The target is a bacterial YdhG-like domain-containing protein.

Target sequence: MNSKVDFYFTKAKTWQQEIEALRTIVLSPDLAEVLKWGCPCYTLEDKNIVLIHTFKEYCALLFFKGSLLKDPKDILVQQTENVQAARQMRFTSLQEINKLKTVIKAYIKEAIAVEKSGQKVEMEKNNGVCYAG

Starting minibinder sequence: ELSKIQIIKLIAAIGIAIDDFQETFESKYKNKGLSDEELAELFVKELIIVLKKSLKEYLKEVKDDDQ

The two are predicted to dock like this:
């Protein structure tokens, strides 16, 4: 299991330093690292929290319930208009990732808390700025 | 023509899209009094729409990444 995830990083032809930095940041005692859809996925009790994936123009963290995060830095991206809950935090350099390390950890901590609370995606709470009560 | 790497990334996009779709489908049709057959028909119909739209966008990003 972990060796298959290791190969994703060691065999990466693009974004290798960046995704290795992301891996270090997202690893947490609360999260299990597994391979899903060929990508490193970080789960809480088999619930998907965040995933690492790459494209030509960026690498990214995908937050499966990103629409429920407060996103105080306004950095989450809806990849297509039809994605309901998932949101991406996108990166184009190692320096950007290192600068945002604390922000990334805060977003992951919130994503874990959202999952532990049993909160579900609700349409009225996704209409812009949404503060969890 | 899609390369092996492009196909693998497209499969990942499909899996993520299905996971995202399932989250909202249950909420949308919960307590609507639909039979299991009606729900299954709606699931397939709406999933196809979501996948077609999502695949078009993912295909653009995947074709640019032919490493």
């Amino acid at each position: 299991m972990n060796s298959k995830v290791d190969f994703y990083f060691t065999k990466a032809k693009t974004w290798q330093q960046e995704i290795e930095a992301l891996r270090t940041i997202v690893l947490s005692p609360d999260l299990a690292e597994v391979l899903k859809w060929g990508c490193p996925c970080y789960t809480l009790e088999d619930k998907n929290i965040v995933l690492i994936h790459t494209f030509k123009e960026y690498c990214a963290l995908l937050f499966f319930k990103g629409s429920l995060l407060k996103d105080p830095k306004d950095i989450l991206v809806q990849q297509t208009e039809n994605v309901q809950a998932a949101r991406q935090m996108r990166f184009t350099s190692l320096q950007e990732i290192n600068k945002l390390k604390t922000v990334i950890k805060a977003y992951i901590k919130e994503a874990i808390a959202v999952e532990k609370s049993g909160q579900k995606v609700e349409m009225e709470k996704n209409n812009g700025v949404c503060y969890a009560g | 023509e899609l390369s092996k790497i492009q196909i693998i990334k497209l499969i990942a996009a499909i899996g993520i899209a299905i996971d995202d779709f399932q989250e909202t489908f249950e909420s949308k049709y919960k307590n609507k009094g639909l039979s299991d057959e009606e729900l299954a028909e709606l699931f397939v119909k709406e999933l196809i729409i979501v996948l077609k739209k999502s695949l078009k966008e993912y295909l653009k990003e995947v074709k640019d990444d032919d490493q």

All structures and outcomes here are computed predictions, untested by experiment.

What happens when the binder takes alanine 12 to arginine, aspartate 19 to isoleucine and glutamate 61 to aspartate? The design is predicted to bind worse than the start, which stays the running best. Originally, Ala12 and Asp19 in the first helix rest against target Trp37, while Glu61 in the second hydrogen-bonds to target Tyr58 and Gln79. A shorter aspartate might not reach, but the design cannot be placed reliably, and no single mutation can be blamed.

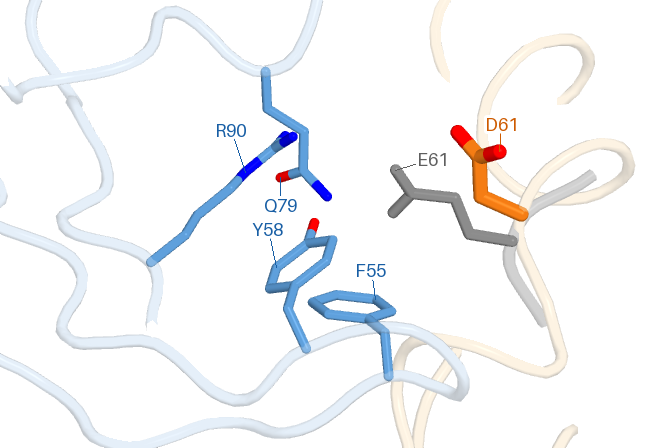
Glutamate 61 to aspartate is overlaid on the earlier pose near target Phe55, Tyr58, Gln79 and Arg90, with the old side chain gray, the new one orange and target residues blue. Dashes in these pictures mark polar contacts in a single prediction; the discussion ignores those that don't recur across predictions.

How does serine 54 to aspartate fare in the second helix? Predicted binding is about the same, so the start is retained. Serine only grazes target Thr80 and Asn82, whereas aspartate hydrogen-bonds to both, yet those bonds bring no clear benefit here.

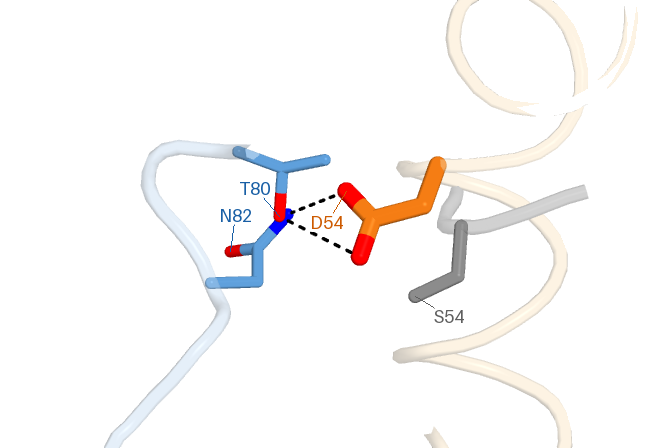
Serine 54 to aspartate is shown beside target Thr80 and Asn82.

What about glutamate 23 to aspartate, lysine 53 to methionine and glutamate 61 to tyrosine? Together they are expected to hurt, and are dropped. In the running best, Glu23 hardly meets the target, Lys53 lies against target Asn82, and Glu61 holds its hydrogen bonds. A bulky, neutral tyrosine may suit the glutamate's site poorly, though there is no dependable pose to confirm it.

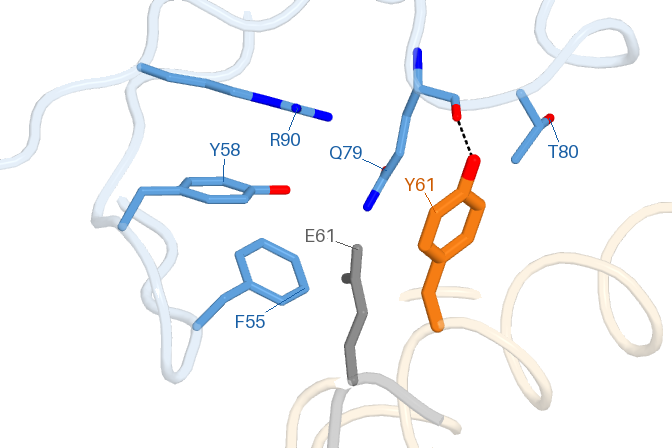
Glutamate 61 to tyrosine appears among target Phe55, Tyr58, Gln79, Thr80 and Arg90.

What does aspartate 64 to asparagine do in the binder's tail? It is predicted to be harmless but no help, and is not kept. Contact with target Lys56 fades as the negative charge goes, suggesting that this pairing contributes little.

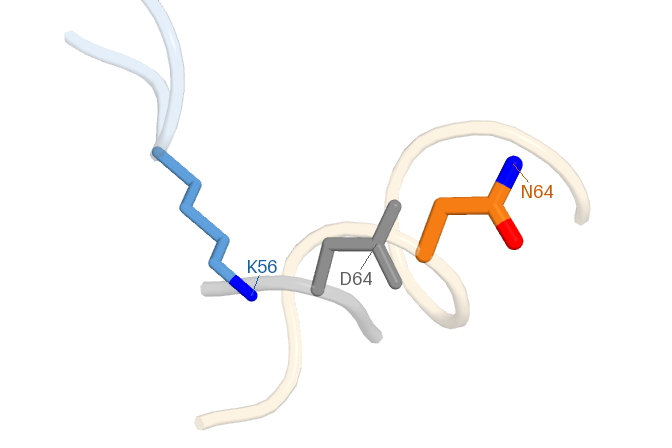
Aspartate 64 to asparagine is drawn next to target Lys56.

What follows from glutamate 46 to methionine in the second helix? The mutation is expected to enhance affinity, and the design becomes the running best. Glutamate has no lasting target contact, but methionine lies against target Val129 and Tyr131, and binder Phe25 now meets target Met123. A flexible, nonpolar side chain probably suits this hydrophobic patch better than a charged one.

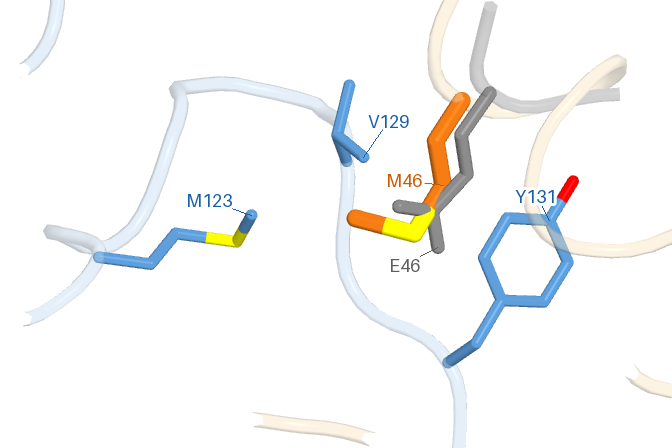
Glutamate 46 to methionine is shown with target Met123, Val129 and Tyr131.

With Met46 present, how does serine 54 to aspartate fare? It is expected to help and is carried forward. Serine here hydrogen-bonds to target Thr80, while aspartate bonds to both Thr80 and Asn82, plausibly because a carboxylate offers two accepting oxygens. Meanwhile, binder Glu23 loses a salt bridge to target Lys65, and binder Lys53 leaves target Asn82. Aspartate makes the same bonds as in the earlier design, so they alone do not explain the different outcome.

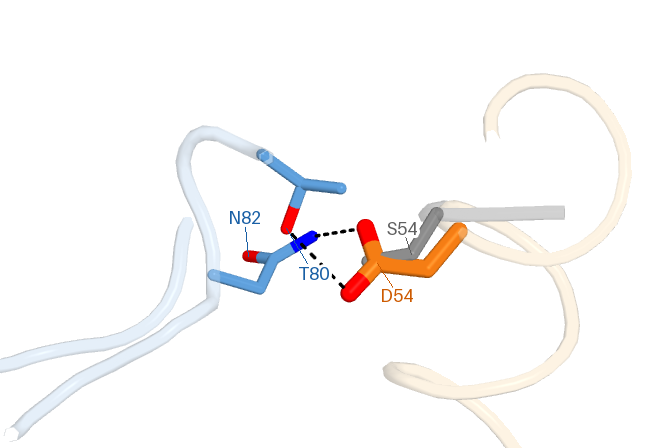
Serine 54 to aspartate sits by target Thr80 and Asn82.

What is the effect of aspartate 19 to tyrosine in the first helix? This design is predicted to bind better and takes over as the running best. Aspartate touches only target Trp37 at this stage. Tyrosine keeps that contact, reaches target Phe64 and hydrogen-bonds to target Asn48. Its ring likely suits the aromatic neighbours, while its hydroxyl can serve the polar one.

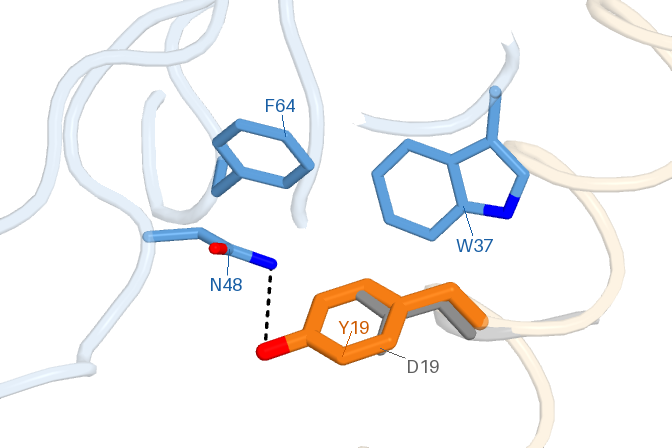
Aspartate 19 to tyrosine is seen with target Trp37, Asn48 and Phe64.

And isoleucine 49 to lysine in the second helix? Expected affinity hardly moves, and isoleucine stays. It only brushes target Val129, and lysine finds no stable partner, so there seems little to lose.

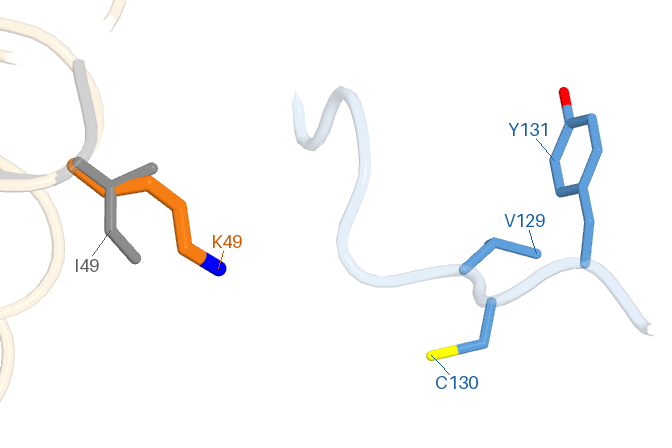
Isoleucine 49 to lysine appears near target Val129, Cys130 and Tyr131.

What does aspartate 64 to asparagine do in the current running best? Again it is predicted to make no real difference, and is left out. Either side chain lies against target Lys56, so the charge appears dispensable. A new contact between binder Ala13 and target Phe55 brings no evident gain.

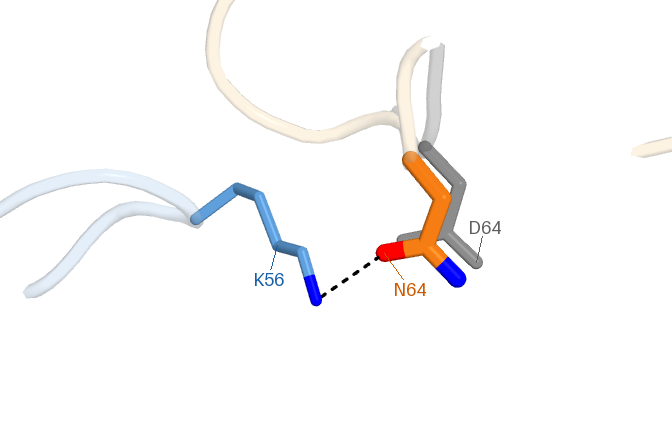
Aspartate 64 to asparagine is shown beside target Lys56.

How do glutamate 23 to threonine, aspartate 36 to lysine and glutamate 57 to lysine work together? They are predicted to be helpful, and all three join the running best. The contacts do not explain why: before and after, position 23 grazes target Val121, position 36 has no steady partner, and position 57 rests on target Thr80. Making an acidic binder less negative may matter, but no one mutation can be credited.

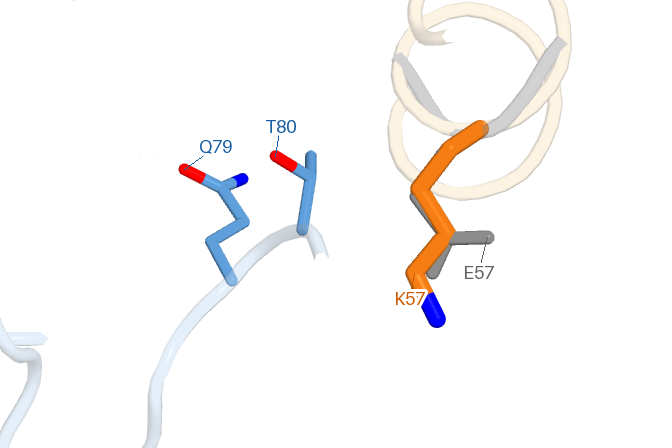
Glutamate 57 to lysine is drawn with target Gln79 and Thr80.

What comes of tyrosine 58 to histidine in the binder's second helix? It is expected to reduce affinity, so tyrosine remains. Tyrosine covers target Gln79 and Thr80, whereas the smaller ring scarcely reaches Gln79 and probably leaves a gap. Binder Ile16 also loses target Leu62, although binder Lys53 gains target Val129.

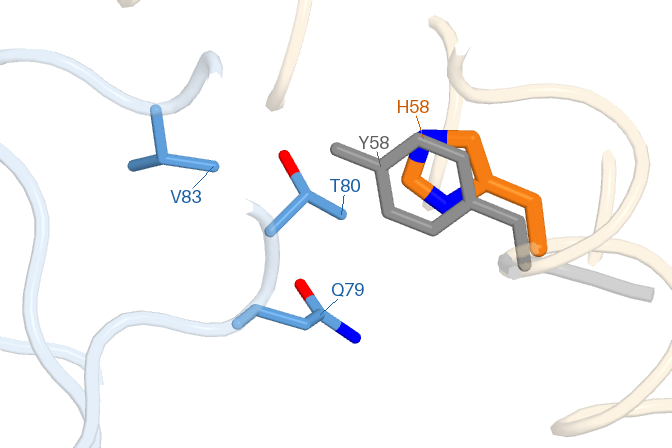
Tyrosine 58 to histidine is shown near target Gln79, Thr80 and Val83.

What if alanine 12 to tyrosine, isoleucine 16 to glutamate and glutamate 61 to tryptophan are combined? The design is predicted to bind far worse and is discarded. In the running best, Ile16 nestles among target Trp37, Leu51 and Leu62, and Glu61 supplements its hydrogen bonds with a salt bridge to target Arg90. Burying a charge at the first site and removing one at the second could both be costly, but the new design has no reliable pose to check.

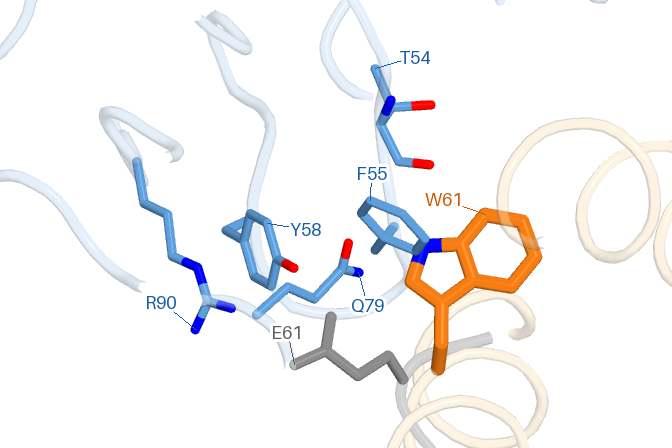
Glutamate 61 to tryptophan is overlaid on the earlier pose among target Thr54, Phe55, Tyr58, Gln79 and Arg90.

How about isoleucine 18 to valine, lysine 28 to tyrosine and leucine 39 to glycine? These are expected to hurt greatly, and none is kept. Lys28 touches target Glu122 and Met123, while tyrosine keeps only Met123. Binder Ile16 loses target Leu62, binder Ser27 loses target Glu122, and binder Thr24 loses its backbone hydrogen bond to target Met123. Positions 18 and 39 make no steady target contact in either design, but smaller residues there, especially a glycine within a helix, may loosen the binder's own fold.

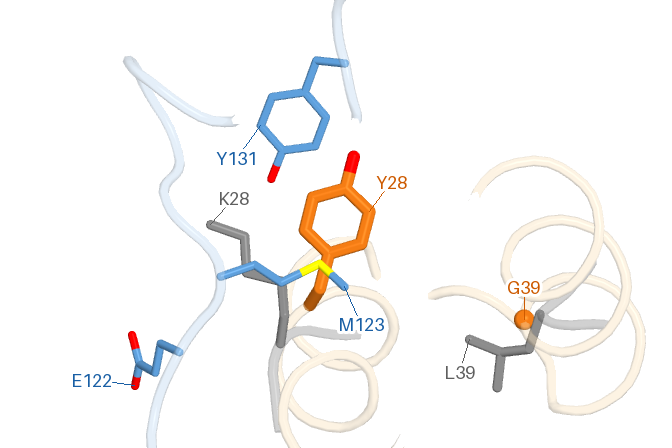
Lysine 28 to tyrosine and leucine 39 to glycine appear with target Glu122, Met123 and Tyr131.

What does alanine 12 to methionine do in the first helix? Predicted affinity is essentially unchanged, and alanine stays. Methionine extends beyond target Trp37 to Cys39, His53 and Phe55, and binder Lys9 gains a hydrogen bond to the backbone of target Thr54. There seems to be room here, but filling it earns no clear reward.

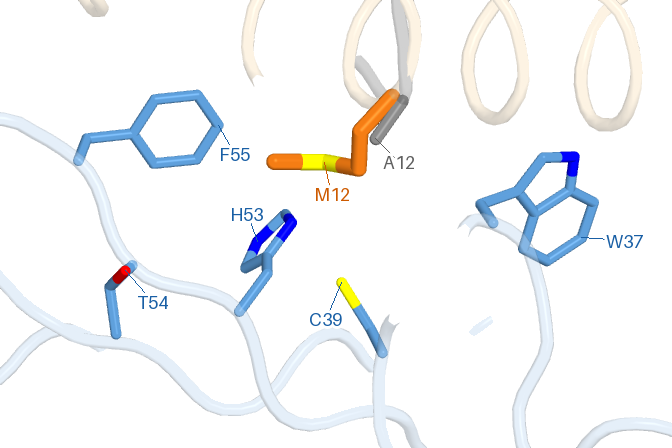
Alanine 12 to methionine is seen among target Trp37, Cys39, His53, Thr54 and Phe55.

What results from tyrosine 19 to asparagine, lysine 45 to asparagine and aspartate 54 to arginine? The set is predicted to be very harmful and is rejected. Asn19 keeps target Trp37 but loses Phe64 and Asn48. Arg54 trades the hydrogen bonds to target Thr80 and Asn82 for contact with Val83, while position 45 has no steady partner either way. Binder Ile16, Thr24 and Ser27 also lose contacts. Undoing two earlier gains at once probably accounts for much of the drop.

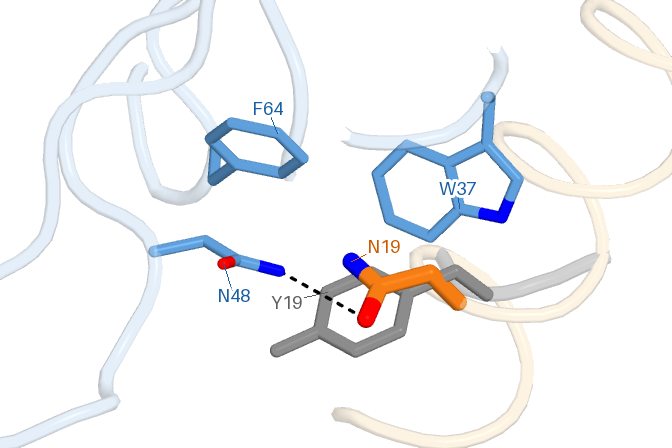
Tyrosine 19 to asparagine is shown by target Trp37, Asn48 and Phe64.

How does a design with aspartate 20 to valine, leucine 42 to isoleucine and lysine 63 to tyrosine fare? It is predicted to bind much worse, so the running best stands. Binder Asp20 hydrogen-bonds to the backbone of target Gln84, Ala85 and Ala86, which valine's side chain cannot do. Binder Leu42 and Lys63 have little or no target contact, making position 20 the likeliest cause, though it is not isolated and no trustworthy pose emerges.

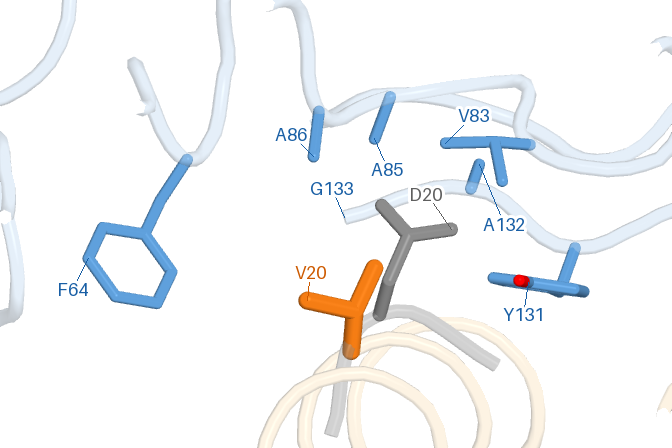
Aspartate 20 to valine is drawn with target residues including Phe64, Val83, Ala85 and Ala86.

What about tyrosine 58 to asparagine in the binder? It is expected to hurt and is set aside. Asparagine loses the ring's contacts with target Gln79 and Thr80, and binder Ile16 again parts from target Leu62. As with histidine, the replacement seems too small to span the gap.

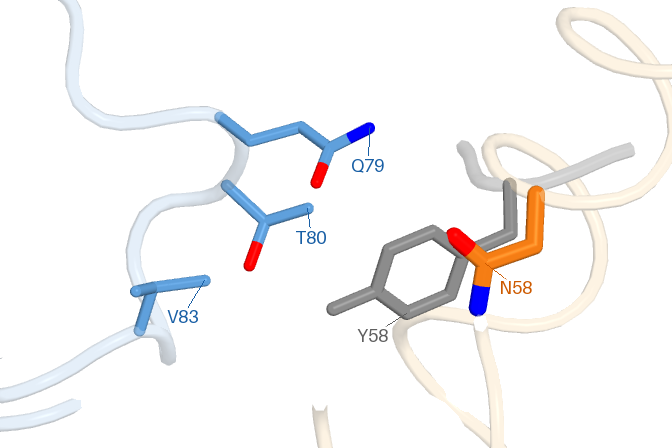
Tyrosine 58 to asparagine appears beside target Gln79, Thr80 and Val83.

What happens with aspartate 54 to proline? This mutation is expected to reduce affinity sharply, and aspartate is retained. Proline still touches target Thr80 and Asn82 but hydrogen-bonds to neither, and it may distort the second helix. Binder Glu61 also loses its packing against target Gln79. New contacts from binder Tyr29 and Met46 to target Met123, and from the backbone of binder Val50 to target Asn82, apparently do not compensate.

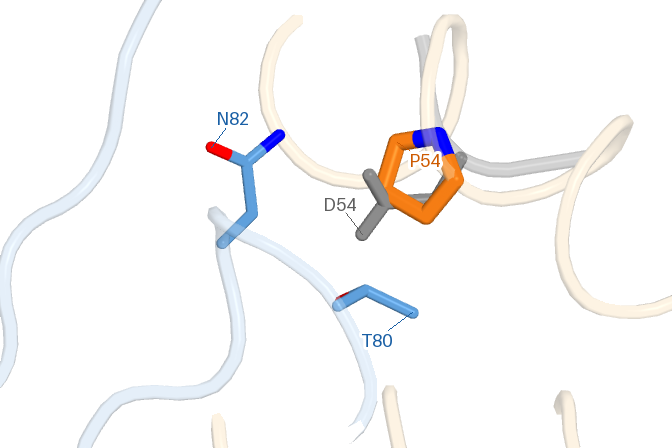
Aspartate 54 to proline is shown with target Thr80 and Asn82.

The best design overall is: ELSKIQIIKLIAAIGIAIYDFQTTFESKYKNKGLSKEELAELFVKMLIIVLKKDLKKYLKEVKDDDQ

It carries aspartate 19 to tyrosine, glutamate 23 to threonine, aspartate 36 to lysine, glutamate 46 to methionine, serine 54 to aspartate and glutamate 57 to lysine. It is predicted to bind far better than the start, with a confidently modelled interface.

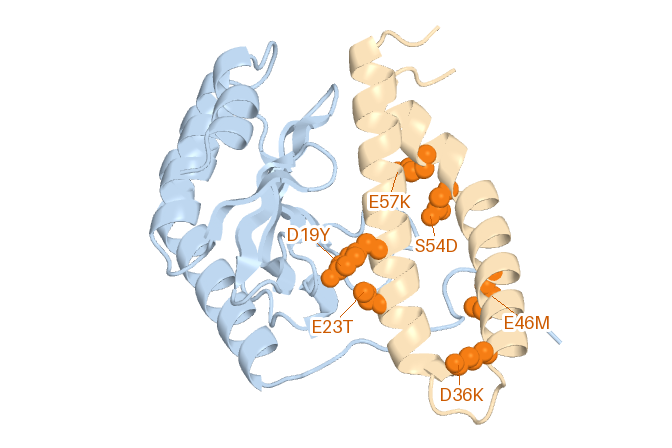
The final complex shows the target in pale blue and the binder in pale orange, with side chains that differ from the start as orange spheres.

For this target, the predictions favor a first helix with hydrophobic Ile16 against target Trp37, Leu51 and Leu62, aromatic Tyr19 reaching target Phe64 and Asn48, and Asp20 accepting hydrogen bonds from the target backbone at residues 84 to 86. On the second helix, they favor nonpolar Met46 by target Val129, Asp54 bonding to target Thr80 and Asn82, a large ring at position 58 over target Gln79 and Thr80, and Glu61 reaching target Tyr58, Gln79 and Arg90. The case for binder Ile16, Asp20 and Glu61 rests on contacts and combined mutations only.

Binder positions 12, 49 and 64 tolerate the single mutations tried, without predicted gain. The predictions argue against smaller residues at 58 and proline at 54 and, less directly, against charge at 16, loss of the carboxylates at 20 and 61, and glycine within a helix.